A binder for this site has to solve several chemical problems at once. The target, a MaoC-like domain-containing protein from Chloroflexota, presents exposed backbone that can accept hydrogen bonds, nonpolar side chains that can be covered, and charges of both signs on nearby helices and loops. Our binder is a nanobody of 122 residues. All structures and outcomes here are computed by a model rather than measured, and real binding may differ.

Target sequence: MTSTTSGRPLRSIQVQALNTAANSRGSIHDDEKAREMGYRGGLVPGVTVLAYMARLMRESFGNDWAIDGSFHGLIRRPVYEADMVTIVGQVTGESDRGVSVHLEVHDPEGNVCAVGEATTNAPLVEA

Starting nanobody: EVQLQASGGGLVQAGGSLRLSCAASGSLSNFNILAWYRQSPGKERELVAKSRGGKTDYADSVKGRFTISNDAAKNTVDLQMNSLKPEDTAVYYCNALGQLRGSRFGWSYTVWGQGTQVTVSS

Predicted complex (target, then binder):
Amino acid sequence: MTSTTSGRPLRSIQVQALNTAANSRGSIHDDEKAREMGYRGGLVPGVTVLAYMARLMRESFGNDWAIDGSFHGLIRRPVYEADMVTIVGQVTGESDRGVSVHLEVHDPEGNVCAVGEATTNAPLVEA
Amino acid sequence: EVQLQASGGGLVQAGGSLRLSCAASGSLSNFNILAWYRQSPGKERELVAKSRGGKTDYADSVKGRFTISNDAAKNTVDLQMNSLKPEDTAVYYCNALGQLRGSRFGWSYTVWGQGTQVTVSS
Repeated sequence: MTSTTSGRPLRSIQVQALNTAANSRGSIHDDEKAREMGYRGGLVPGVTVLAYMARLMRESFGNDWAIDGSFHGLIRRPVYEADMVTIVGQVTGESDRGVSVHLEVHDPEGNVCAVGEATTNAPLVEA
Repeated sequence: EVQLQASGGGLVQAGGSLRLSCAASGSLSNFNILAWYRQSPGKERELVAKSRGGKTDYADSVKGRFTISNDAAKNTVDLQMNSLKPEDTAVYYCNALGQLRGSRFGWSYTVWGQGTQVTVSS
């Protein structure tokens, strides 16, 4: 089975980013430390940003999307506390063995802050 | 489900002051972040001020002129706006952000209030 490049988009979601590690003093998630390093403020943890992409998979394919699925992601740019980020996804392949999805997290300025690749055997859920 | 209601907007001359207030239907202490945003016509909504556990942060354009505060007795988050300029004209929105209960990775729960218009005349 060859994957197609149909590019069928998923319904995007918007998430307001939460820095759950803001009180981790001395880390890049702490505002003072991050500002010393030239960032606008403490960074939202990478695992949280990756989880936003998993949230789009859950919204699009249901709670059980991951049972026989997969997800891999990469952080490219900082995400900051309270930023309204947009999570987008695009179906990159469909077969009787499952669905492949390309995922991205965009900051308010449209920069790509994270990318991901996911697969699932669950059917697409109509909203 | 918490609802937010912003009030206190109006027309004011440049150099004047206004105090915006955001009332909540549930306890504001349950949120990690309380904030005020604004949106001018044709522009995107922008963060004006935020508070995390009393630690405040402000947009550069309003530093020294605006103060965000939490009034626990009234269950409000307020924005005191002093030395107002025509460029402060916008619809102002209050916002609360917390961790979604039961979330594994800090998925957020976000609430927006209805906007209140602030118009600053020259």

Numbering runs sequentially along each chain, not by an antibody scheme. Each variant is built on the baseline, the best design so far, and every swap is in the binder.

I'd call F105->G + G106->S + W107->L a predicted loser against the starting baseline. In CDR3, F105 rests on the target's helical A51, while W107 hydrogen-bonds to the backbone of A51 and lies against R55 and R58. G105 and S106 only graze the target, and L107 keeps just R55. The binder's R52 also trades its salt bridge with target D31 for a hydrogen bond to the N19 backbone. Losing two aromatic rings plausibly costs buried surface, but the three swaps cannot be judged separately.

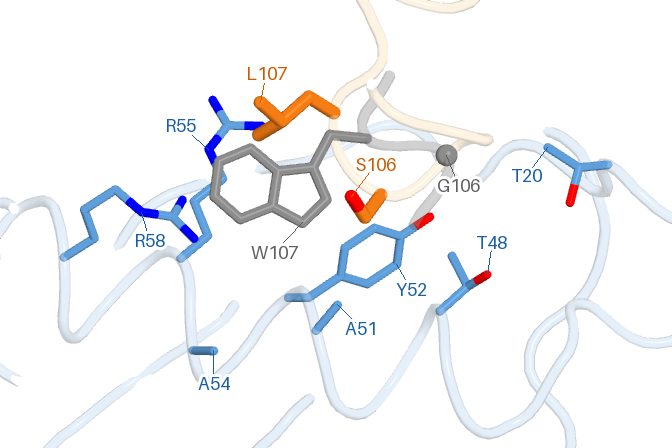
W107->L and G106->S near target A51, R55 and R58, with old side chains in gray, new ones in orange and target residues in blue. In every panel, a dashed line is a polar contact in that particular model; the description keeps to bonds found in a majority of the models.

The computed interface for K55->Y is about as good as the baseline's. This CDR2 lysine only brushes target D30 and D31, whereas tyrosine lies against D31 and hydrogen-bonds to it and to R35. Binder L97 also reaches target A82. The added contacts bring no clear benefit, perhaps because these polar groups are equally well served by water, and the baseline stays.

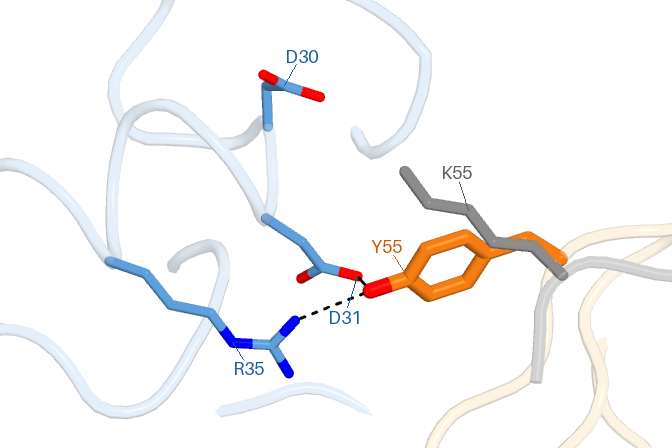
K55->Y beside target D30, D31 and R35.

The binder bearing G106->R is predicted to engage the target far less tightly than the baseline does. This CDR3 glycine sits at the fringe of target L18, T20, T48 and Y52, and with arginine the model cannot place the binder reliably. A long, charged side chain may not fit here, or the loop may need glycine's flexibility.

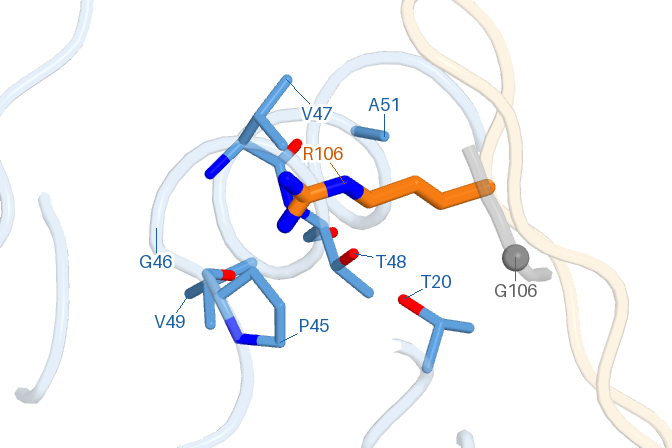
G106->R, laid onto the baseline pose, near target T20, T48 and A51.

Versus the baseline, N32->W + F105->Y + S108->Y is expected to bind much worse. In the baseline, N32 of CDR1 touches target L18, F105 touches A51, and S108 of CDR3 hydrogen-bonds to the Q16 backbone. The variant has no dependable pose. All three swaps add bulk, so crowding is plausible, though no single one can be blamed.

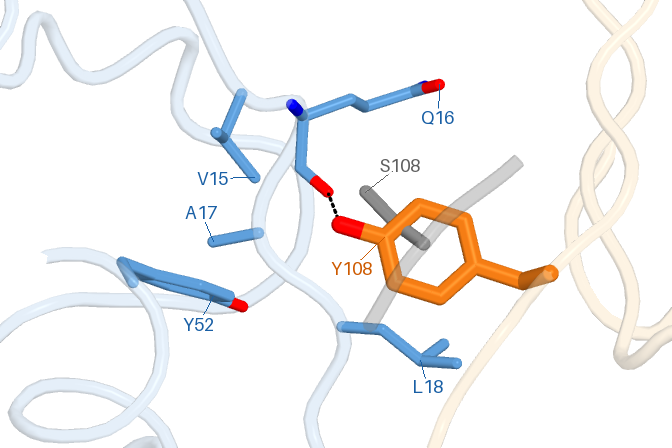
S108->Y among target Q16, A17, L18 and Y52.

For L97->I + G98->Y + S108->H, the predicted change in binding is a clear increase. Within CDR3, I97 covers target Q16 and L18 as leucine did, and Y98 makes no lasting contact. H108 retains the hydrogen bond to the Q16 backbone, settles against A17, L18 and Y52, and hydrogen-bonds to Y52, while its own backbone bonds to R55. Binder I33 now reaches L18, although W107 loses its bond to A51 and F105 no longer holds a steady contact.

Histidine offers both a flat ring and polar nitrogens, which suits a spot where strand meets helix. It is the likeliest contributor, but it is not tested alone. All three swaps enter the new baseline.

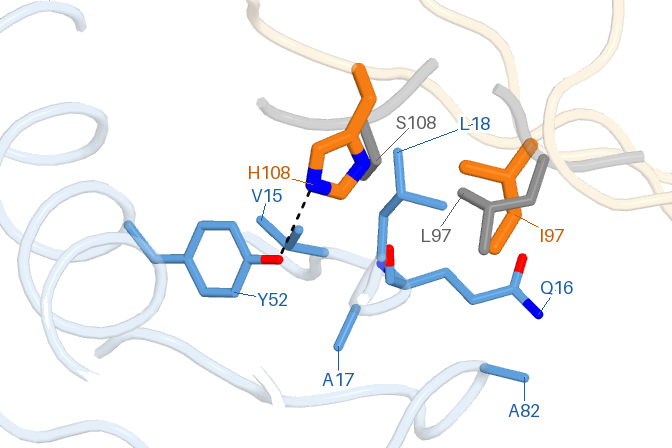
S108->H and L97->I with target Q16, A17, L18 and Y52.

I'd call I33->T a heavy loser for predicted binding. The CDR1 isoleucine lies against target L18 and E81. Threonine gives up that packing for a hydrogen bond to E81, and binder K50 loses its salt bridge to the same glutamate. A new salt bridge from binder K55 to target D30 does not compensate. Nonpolar cover seems to be worth more here than another polar partner.

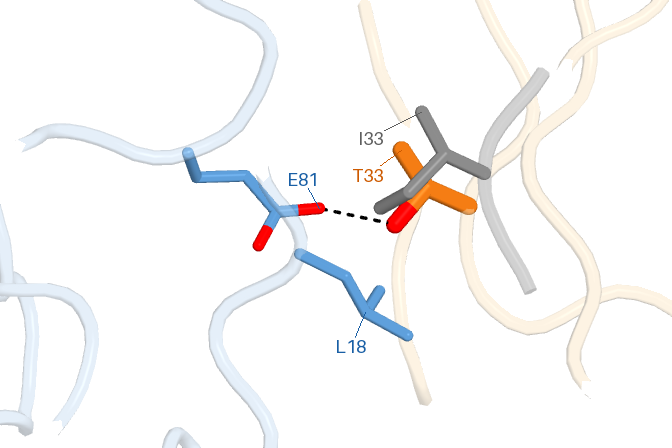
I33->T next to target L18 and E81.

The modelled interface for Q99->E is far poorer than the baseline's. Q99 in CDR3 rests on target L18, and the glutamate variant finds no reliable pose. The two side chains are nearly the same shape, which points to charge: a carboxylate is costly to pull out of water and place against a leucine.

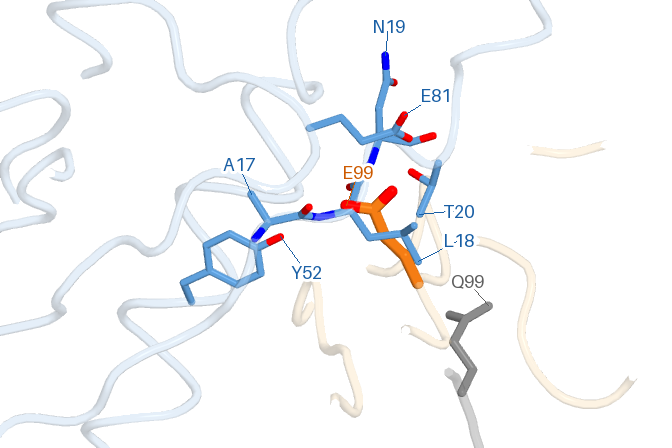
Q99->E, laid onto the baseline pose, near target L18, N19 and E81.

The binder bearing I97->L + W107->L + H108->S is expected to hold the target much less tightly than the baseline does. Two swaps restore starting residues, and the third removes the tryptophan that covers target R55 and R58. No trustworthy pose emerges. Giving up both that ring and the histidine's reach to A17, L18 and Y52 probably leaves CDR3 with too little grip, though the shares are unknown.

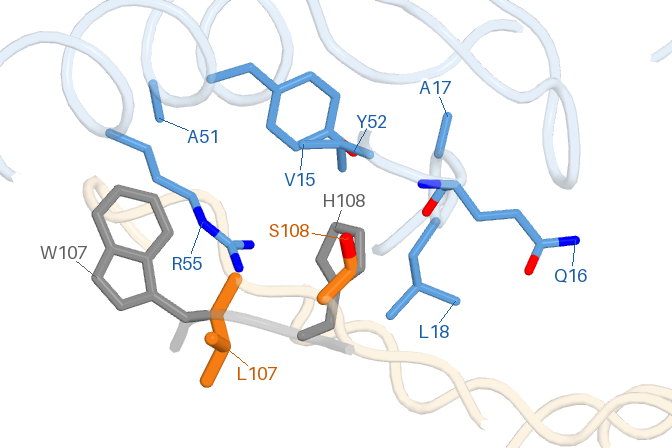
H108->S and W107->L, laid onto the baseline pose, with target Q16, L18, Y52 and R55.

Versus the baseline, D57->A + I97->T + Y109->R binds far worse in the model. Alanine removes the CDR2 salt bridge to target R35. T97 keeps L18 but replaces packing on Q16 with a hydrogen bond, and R109 loses the tyrosine's faint touch on target R55. Elsewhere, binder R52 loses D31, and H108 loses A17 and the Q16 backbone. New contacts with target M84 and N19 do not make up for this, and the damage is too widespread to assign to one swap.

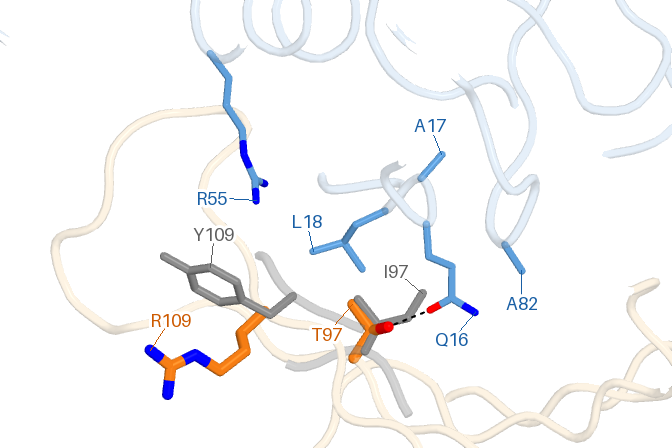
I97->T and Y109->R with target Q16, L18 and R55.

For K55->T, the computed change in binding is essentially none, so the baseline stays. Lysine barely reaches target D30, and threonine has no steady partner. Since tyrosine was also neutral, this position appears to contribute little.

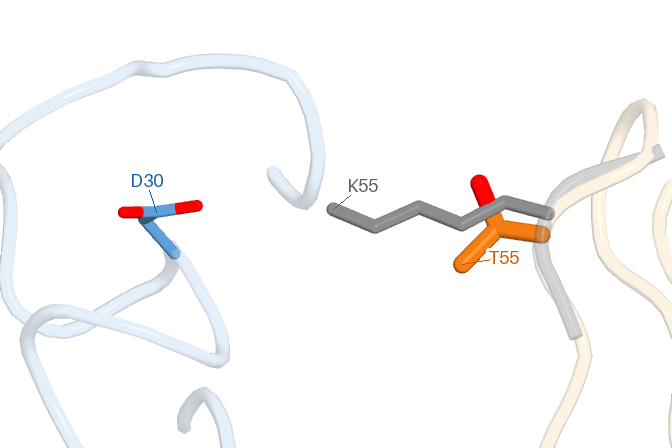
K55->T near target D30.

I'd call I97->S a big loser in the prediction. Isoleucine covers target Q16 and L18, and with serine the model settles on no convincing pose. A small polar side chain probably leaves a gap over the leucine. This single swap also makes I97->T a reasonable suspect in the earlier combination.

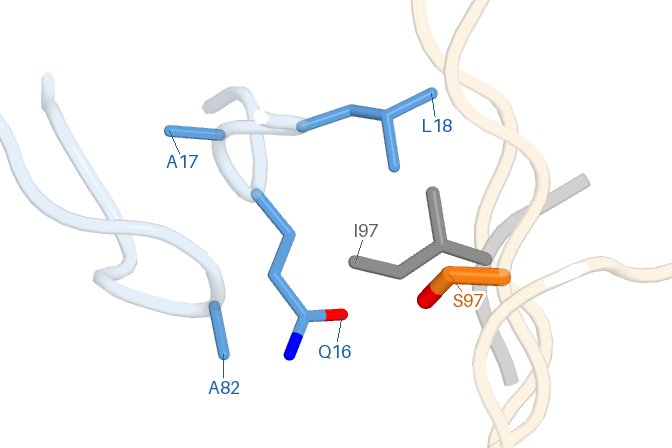
I97->S, laid onto the baseline pose, beside target Q16, L18 and A82.

The predicted interface for N32->H + R52->M + F105->Q falls far below the baseline's. N32 touches target L18 and F105 has no steady partner, while R52 in CDR2 lies on A22 and forms salt bridges with D31 and E81. The variant cannot be placed with confidence. Methionine keeps much of arginine's length but none of its charge, making it the natural suspect, though the other swaps may contribute.

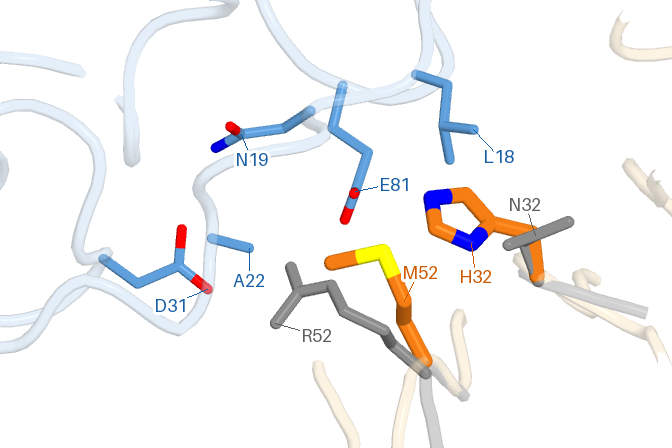
R52->M and N32->H, laid onto the baseline pose, near target L18, A22, D31 and E81.

The binder bearing N95->H is modelled to engage the target far more weakly than the baseline does. N95, at the base of CDR3, hydrogen-bonds to target Q16, as do binder Y37 and T110. The histidine variant lacks a dependable pose. Its ring can form hydrogen bonds too, but probably not with the geometry this cluster needs.

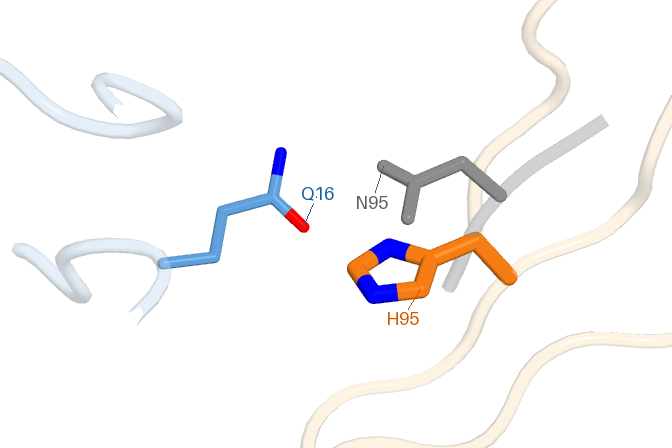
N95->H beside target Q16.

Versus the baseline, K55->N + Q99->M + H108->D is predicted to bind much worse, and its pose is uncertain. Position 55 has tolerated other swaps, so suspicion falls on the two that border target L18. Aspartate in particular would put a charge where the histidine ring meets A17, L18 and Y52. The effect of M99 cannot be separated from it.

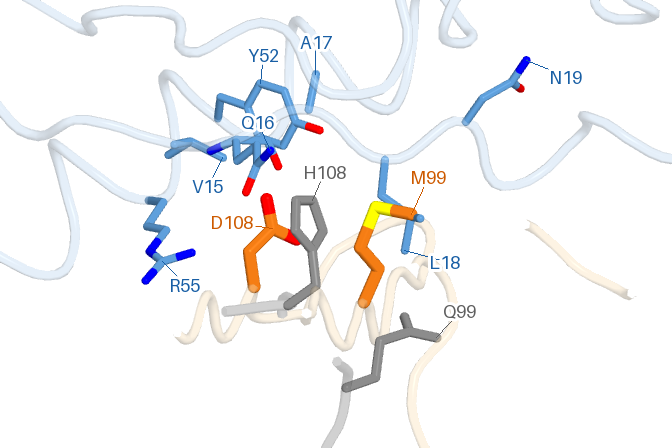
H108->D and Q99->M, laid onto the baseline pose, with target A17, L18, Y52 and R55.

For F105->I, the expected change in binding is a large increase. Phenylalanine has no steady contact in this baseline, whereas isoleucine nestles against T48 and A51 on the target helix. A compact, branched hydrophobe seems to fit these small side chains better than a broad ring does. Glycine, tyrosine and glutamine were tried here only alongside other swaps, but this result belongs to one swap alone. I105 joins the baseline.

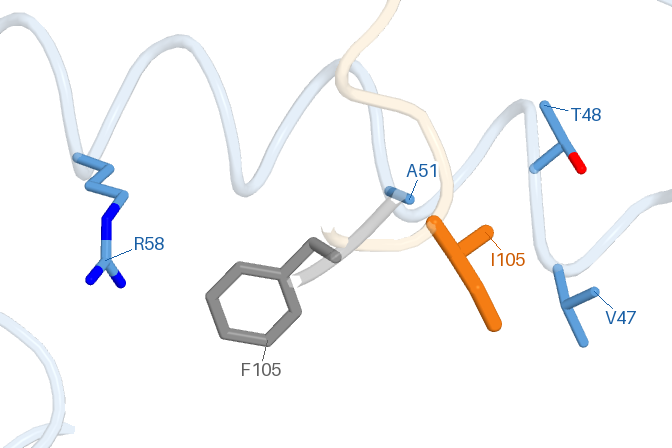
F105->I with target V47, T48, A51 and R58.

I'd call R52->G a severe loser for computed binding. Glycine can neither cover target A22 nor bridge D31 and E81, and no reliable pose remains. Together with the methionine combination, this suggests that the acidic pair needs a long, positively charged partner, although glycine may also loosen CDR2.

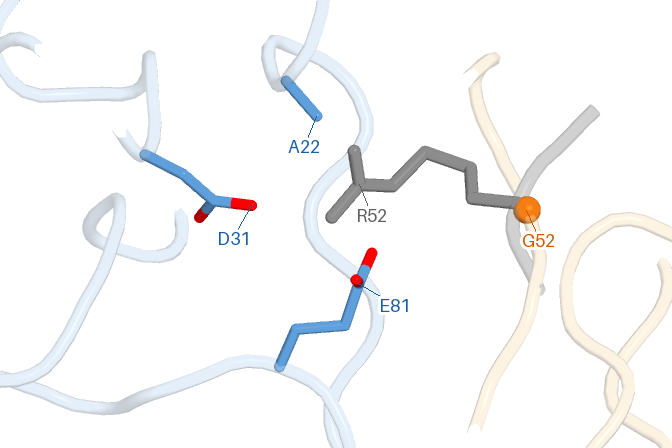
R52->G, laid onto the baseline pose, with target A22, D31 and E81.

The modelled interface for N95->S is much worse than the baseline's, and the binder's placement is uncertain. Serine is polar but probably too short to reproduce the hydrogen bond to target Q16. With both a larger and a smaller residue faring badly, asparagine's reach and geometry appear to matter.

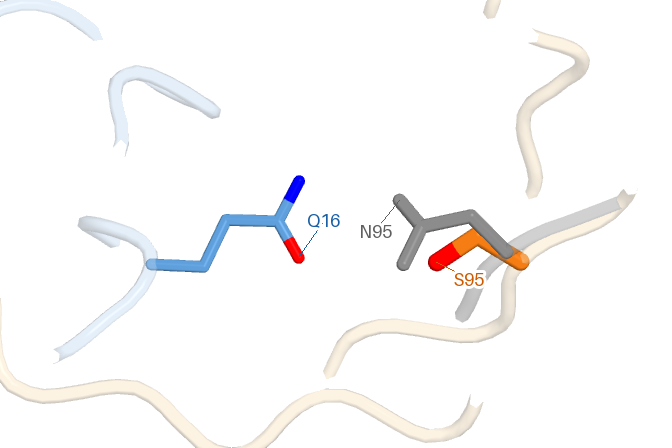
N95->S, laid onto the baseline pose, beside target Q16.

The best design overall carries L97->I + G98->Y + F105->I + S108->H. It is predicted to bind far better than the starting nanobody, with a confidently modelled interface.

Final nanobody: EVQLQASGGGLVQAGGSLRLSCAASGSLSNFNILAWYRQSPGKERELVAKSRGGKTDYADSVKGRFTISNDAAKNTVDLQMNSLKPEDTAVYYCNAIYQLRGSRIGWHYTVWGQGTQVTVSS

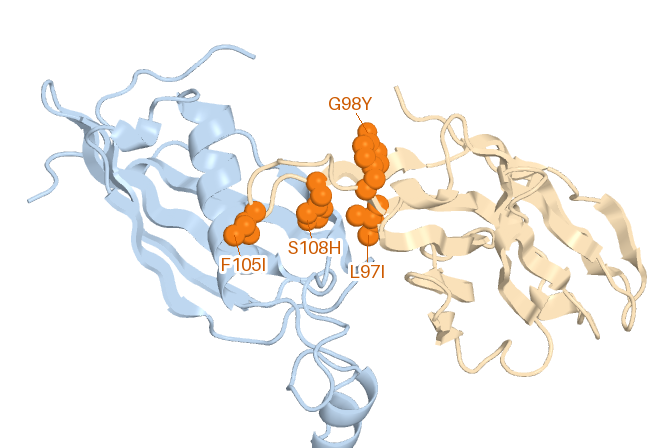
The final complex, with the target in pale blue, the binder in pale orange and side chains that differ from the start as orange spheres.

What the predictions favor for this target is close packing around L18, framed by well-placed polar contacts. The binder covers that leucine with N32, I33, I97 and H108, and branched hydrophobes suit positions 33 and 97. Target Q16 takes hydrogen bonds from Y37, N95 and T110, with asparagine preferred at 95. The target's acidic D31 and E81 call for arginine at 52, supported by K50 at E81, while binder D57 pairs with target R35.

Along the target helix, the favored arrangement is a compact hydrophobe at 105 against T48 and A51, glycine at 106, a broad ring at 107 over R55, R58 and E59, and histidine at 108 reaching Y52. Position 55 of the binder appears to leave room for choice. The predictions argue against small polar residues at 33 or 97, negative charge at 99, arginine at 106, resizing N95 and removing R52. Extra hydrogen bonds at the rim are no substitute for a good fit at the center.